# Redesigning a minibinder against a gammaproteobacterial NTP-binding protein

The target, an NTP-binding protein from Gammaproteobacteria (possibly just one domain): MNGQFRAFEVRRNDPQTIAVVGDIDVHSVLLARREGEALLCEMEKACEVDLIDLGQAGSVVMSMLLCWMRLANAKSVELSIVNAPQRFSELCRASGLDRVLFGKRR

The starting minibinder, 86 residues long: SERRKLLKEAMREAISLIKYFSDKTEEEQELAKELFYALVTQVSKLIGTGTPSFSSPDIFPYKDSTGVYSADEMIAILEKMLKNIR

The site is mostly helical, with hydrophobic target residues such as L30, L66 and L97 alongside the arginines R33, R34 and R70. The binder meets it with two helices. Helix 1 runs past the target's A94, S59 and V26, while helix 2 reaches from the target's R34 to G96.

Every binding verdict here comes from a prediction, and the structures are likewise computed rather than measured. Each variant is built on, and compared with, the best design so far, which I call the template.

## Around the target's A94 and S95

The predicted outcome for L7F with E30W, relative to the template, is a loss. In helix 1, F7 rests on the target's S95, which leucine only grazes. In helix 2, W30 gives up a salt bridge to the target's R33 and hardly reaches R70, while binder Y20 loses hold of target H27. The missing charge pair is a plausible cause, though it isn't tested alone.

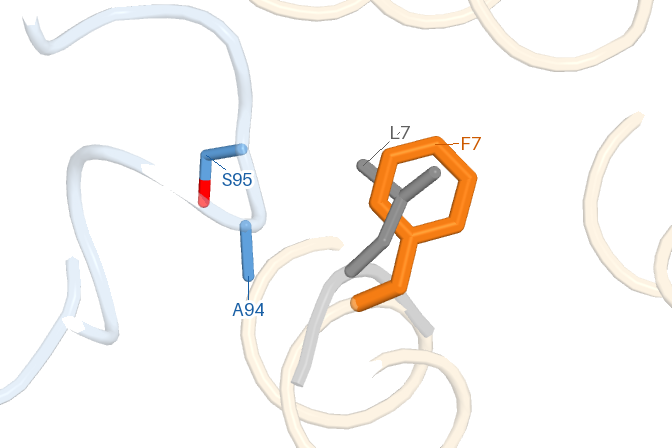
L7F beside the target's A94 and S95, with the old side chain gray, the new one orange and target residues blue. Dashes in these pictures mark polar contacts in a single prediction; the discussion ignores those that don't recur across predictions.

Pairing A38I with L39I weakens the modelled affinity. In the template, these helix 2 residues lie against the target's L97 and S95 respectively, but the variant has no reliable placement. Isoleucine branches close to the backbone and may crowd either spot.

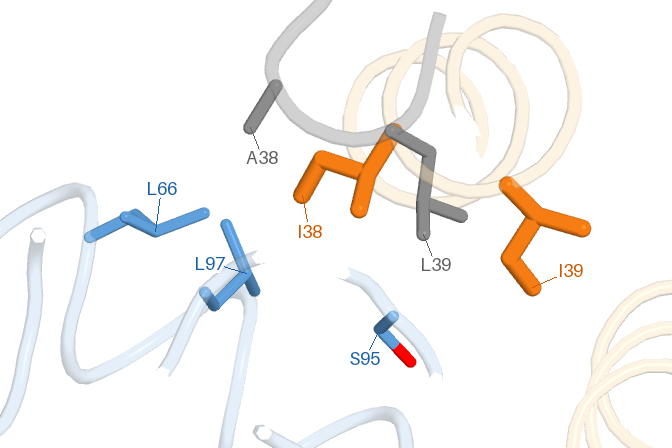
A38I and L39I with the target's L66, S95 and L97.

The variant combining L7F and Q42Y shows essentially unchanged predicted binding. F7 settles against the target's A94 and S95, and Y42 in helix 2 adds S95 to the glutamine's contact with G96. There seems to be room for rings here but little reward, so the template stays.

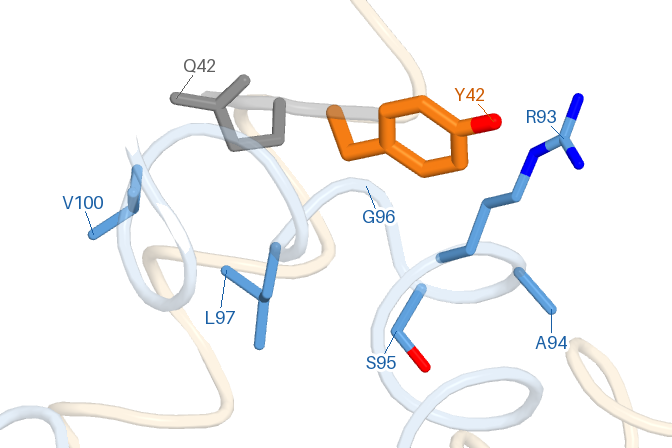
Q42Y beside the target's R93 to L97 and V100.

## Helix 2 against the target's L30 and R33

The computed call for E27W with K63R is a gain. W27 surrenders the glutamate's salt bridge to the target's R34, but lies across L30, R33, R34 and E37, keeps the backbone hydrogen bond to R33 and adds a hydrogen bond to E37. Binder F21 also picks up the target's V26 and L30.

Loop position 63 makes no steady contact as either lysine or arginine here, so I suspect the tryptophan, whose broad ring suits arginine side chains. Both replacements enter the template.

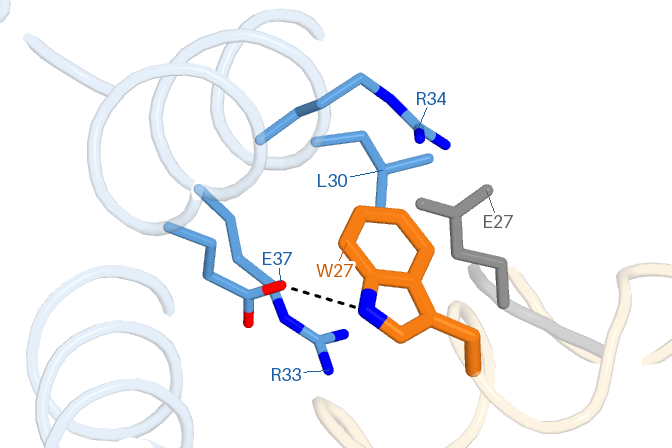
E27W among the target's L30, R33, R34 and E37.

According to the prediction, E28F with L39A makes the binder much worse at holding the target. E28 normally leans on the target's L30 and L39 on S95, and the variant finds no convincing binding position. Alanine could leave a gap or phenylalanine could crowd its neighbours.

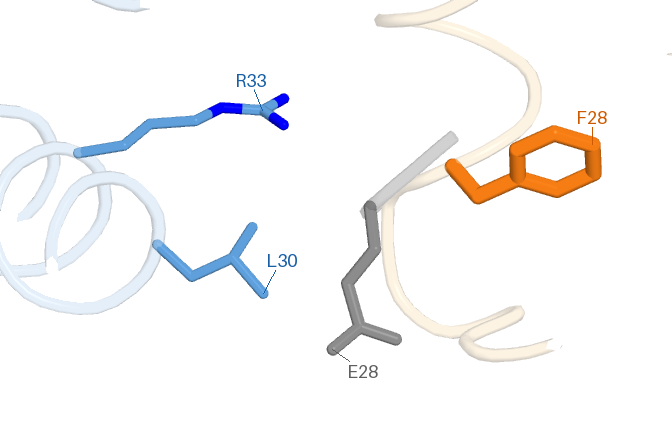
E28F near the target's L30 and R33, with the variant laid onto the template's pose.

With L31Y in place, the binder is predicted to fall far short of the template. L31 nestles among the target's V29, L30, R33, S63, M64 and C67, with a backbone hydrogen bond to S63. Tyrosine alone is enough to make the docking uncertain, probably because this pocket cannot take a longer, rigid ring with a polar tip.

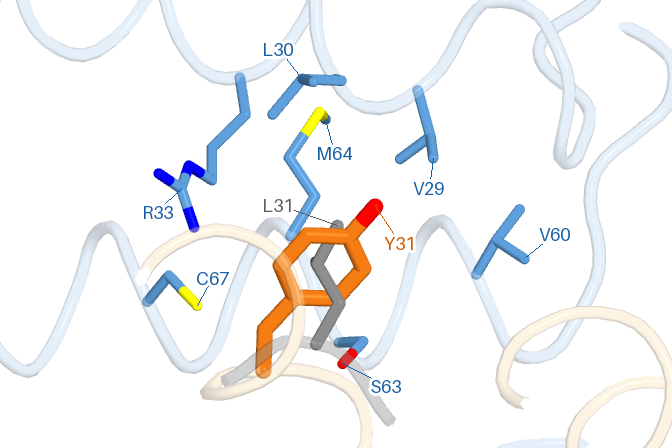
L31Y among the target's V29, L30, R33, V60, S63, M64 and C67.

## Along the target's S59 and S95

The modelled outcome for L39S is a heavy loss. The leucine's only steady partner is the target's S95, yet serine leaves no dependable complex. Leucine may seal this part of the interface or brace the binder's own helices. Either role would fit the earlier results with isoleucine and alanine.

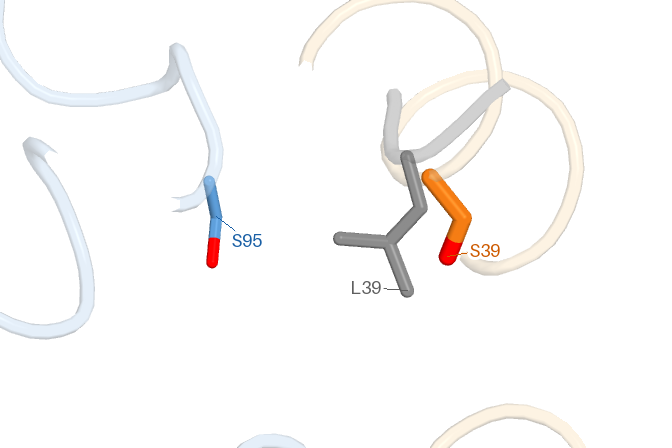
L39S beside the target's S95, with the variant overlaid on the template's pose.

Combining L7F and L35I sharply weakens predicted affinity. The template's L7 skims the target's A94 and S95, and its L35 sits on S59 from the middle of helix 2. The variant cannot be placed with confidence. Since F7 is tolerated alongside Y42, suspicion falls on isoleucine's different branching.

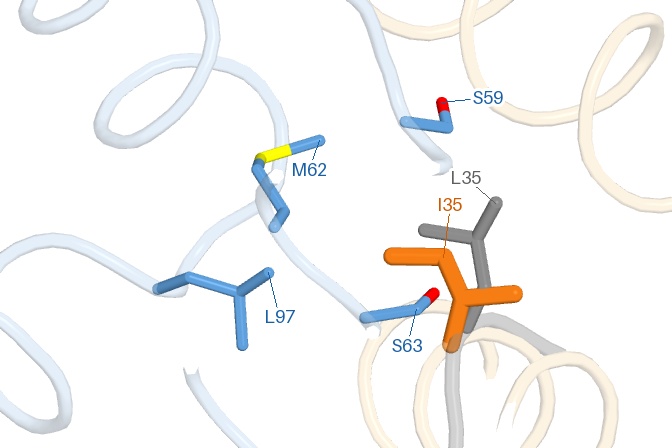
L35I with the target's S59, M62, S63 and L97.

The Q29K and Q42A variant shows poorer computed binding. Position 29 in helix 2 makes no lasting target contact either way. In the current template, Q42 hydrogen-bonds to the backbone of the target's A94 and touches S95 and G96, whereas alanine keeps only S95. Binder L17 also slips off target V26. Lost reach at 42 is a reasonable explanation, although the added lysine could contribute.

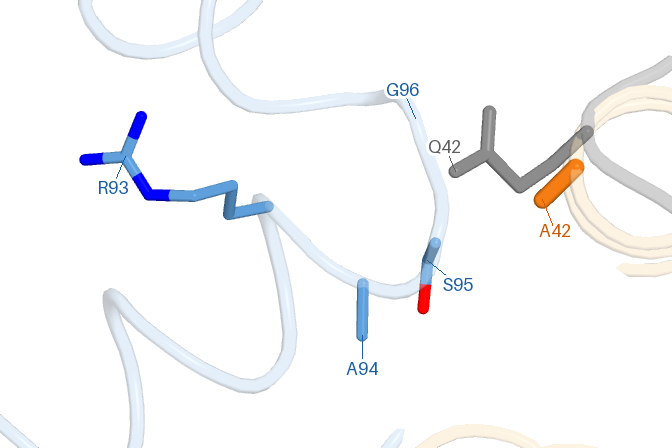
Q42A beside the target's R93, A94, S95 and G96.

The predicted call for E13R with L39H is a large loss. E13 in helix 1 hydrogen-bonds to both the side chain and backbone of the target's S59, and arginine cannot accept hydrogen bonds as a carboxylate does. Histidine also displaces the leucine on target S95. No trustworthy pose emerges, and either change could be responsible.

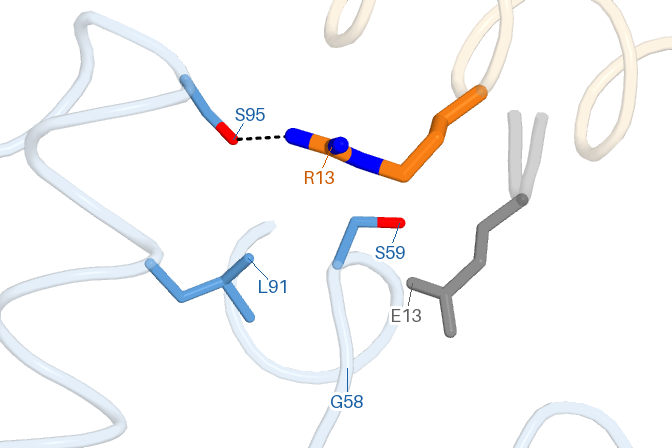
E13R with the target's G58, S59, L91 and S95.

## Helix 1 and the target's R70 flank

According to the model, L7W with E30D leaves the binder far worse at holding the target. W7 rests on the target's A94, which leucine only brushes. D30 keeps the salt bridges that E30 now makes to the target's R33 and R70, but loses its packing against R33 and C67. Elsewhere, contacts shift both ways. Glutamate's extra length may matter, but the contacts don't fully explain so large a drop.

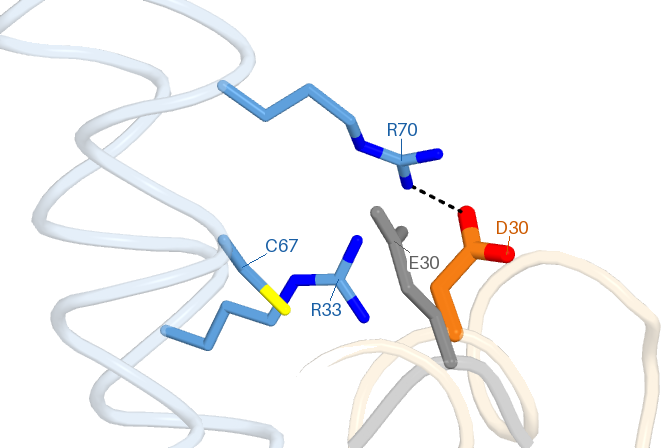
E30D with the target's R33, C67 and R70.

With L7D and L17I in place, the binder is expected to underperform the template badly. The template's L17, in helix 1, touches the target's V26 and V60, and its L7 lies just off A94 and S95. The variant has no well-defined docking. Aspartate may disturb the binder's own packing, or isoleucine may fit poorly.

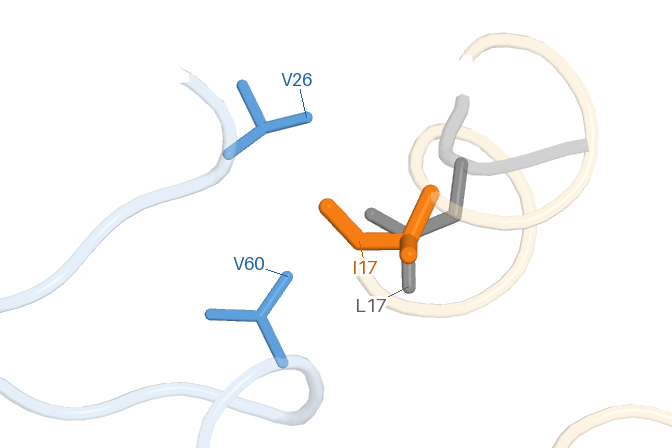
L17I near the target's V26 and V60, with the variant laid onto the template's pose.

The computed outcome for L17N with E34L is a gain. N17 trades the target's two valines for a hydrogen bond to S59. In helix 2, L34 gives up a salt bridge to target R70 and covers C67 as well as L66, a surface that plausibly suits a nonpolar side chain. In the binder's loop, F60 gains target L66 and Y62 gains target N73. The credit can't be divided, and both replacements go into the template.

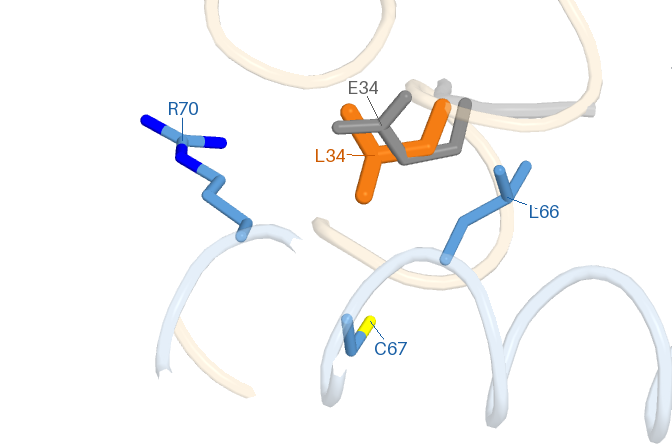
E34L against the target's L66, C67 and R70.

Together, E30R and L35V greatly weaken modelled affinity. R30 loses all the glutamate's contacts, including both salt bridges, presumably repelled by the target's R33 and R70. The shorter V35 touches target L97 instead of S59. Despite a few new contacts elsewhere, binder E13 drops a hydrogen bond to target S59, and binder W27 loses its bond to target E37.

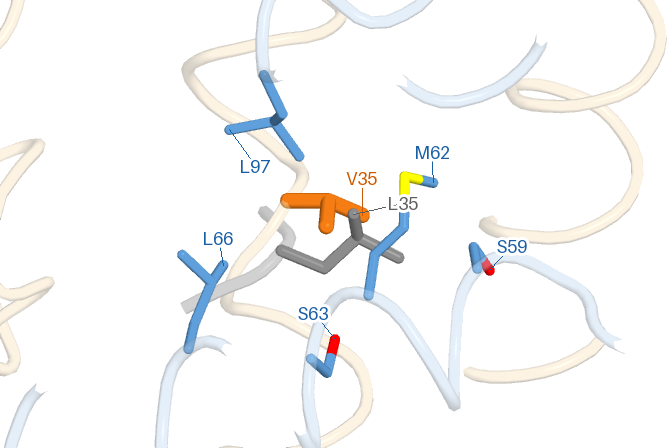
L35V with the target's S59, M62, S63, L66 and L97.

## The start of helix 1 and the binder's loop

The L6M and L39T variant shows far poorer predicted binding. L6 normally lies on the target's E90 and A94, and L39 on S95, but the variant has no credible placement. Threonine is small and polar like the serine tried at 39, so methionine need not be at fault.

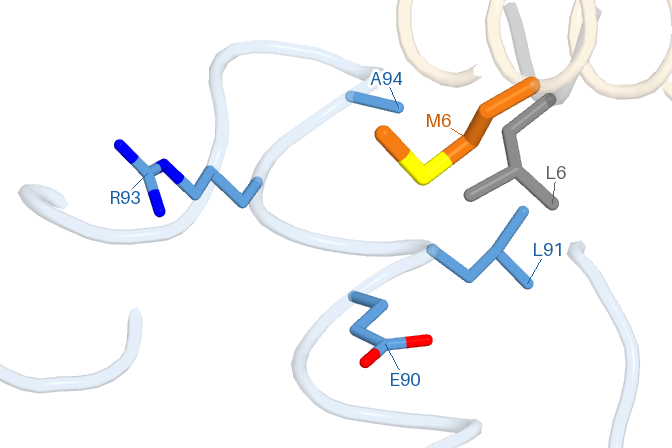
L6M near the target's E90, L91, R93 and A94, with the variant overlaid on the template's pose.

The predicted call for F54Y is a gain. Neither ring at this loop position touches the target steadily, but nearby binder residues gain contacts: F60 with target V100, Y62 with target M69, and P61 through a backbone hydrogen bond to target R70. The added hydroxyl may help position the loop, an indirect effect that the contacts can't confirm. Y54 is kept.

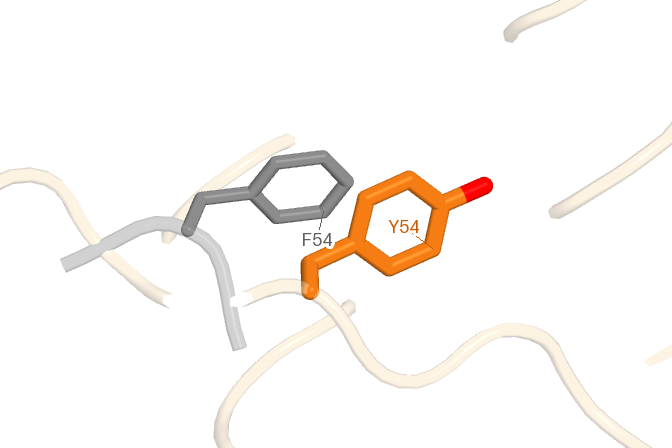
F54Y, with no target residue close enough to be drawn.

## What this target wants

The best design overall carries L17N, E27W, E34L, F54Y and K63R. It has a confidently modelled interface and is predicted to bind far better than the start.

Its sequence: SERRKLLKEAMREAISNIKYFSDKTEWEQELAKLLFYALVTQVSKLIGTGTPSYSSPDIFPYRDSTGVYSADEMIAILEKMLKNIR

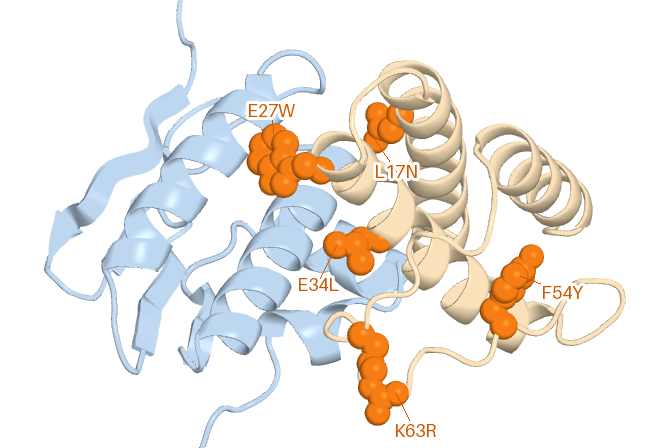
The final complex, with the target pale blue, the binder pale orange and side chains that differ from the start as orange spheres.

The predictions favor a leucine-rich face on binder helix 2: L31 in the pocket around the target's S63, L35 on S59, L39 on S95 and L34 over L66 and C67. The evidence is clearest at 31 and 39, where single replacements are tested.

Around that core, the favored binder has tryptophan at 27 against the target's R33 and R34, and glutamate at 30 pairing with R33 and R70. Binder E13 and N17 hydrogen-bond to target S59, and binder Q42 reaches the backbone of target A94. The binder's loop, with tyrosine at 54, lays F60, P61 and Y62 along the target's L66 to N73 stretch.

The predictions argue against tyrosine at binder position 31 and small or polar residues at 39. More tentatively, since these come in pairs, avoid isoleucine or valine in place of the core leucines, arginine at 13, and replacing the glutamate at 30.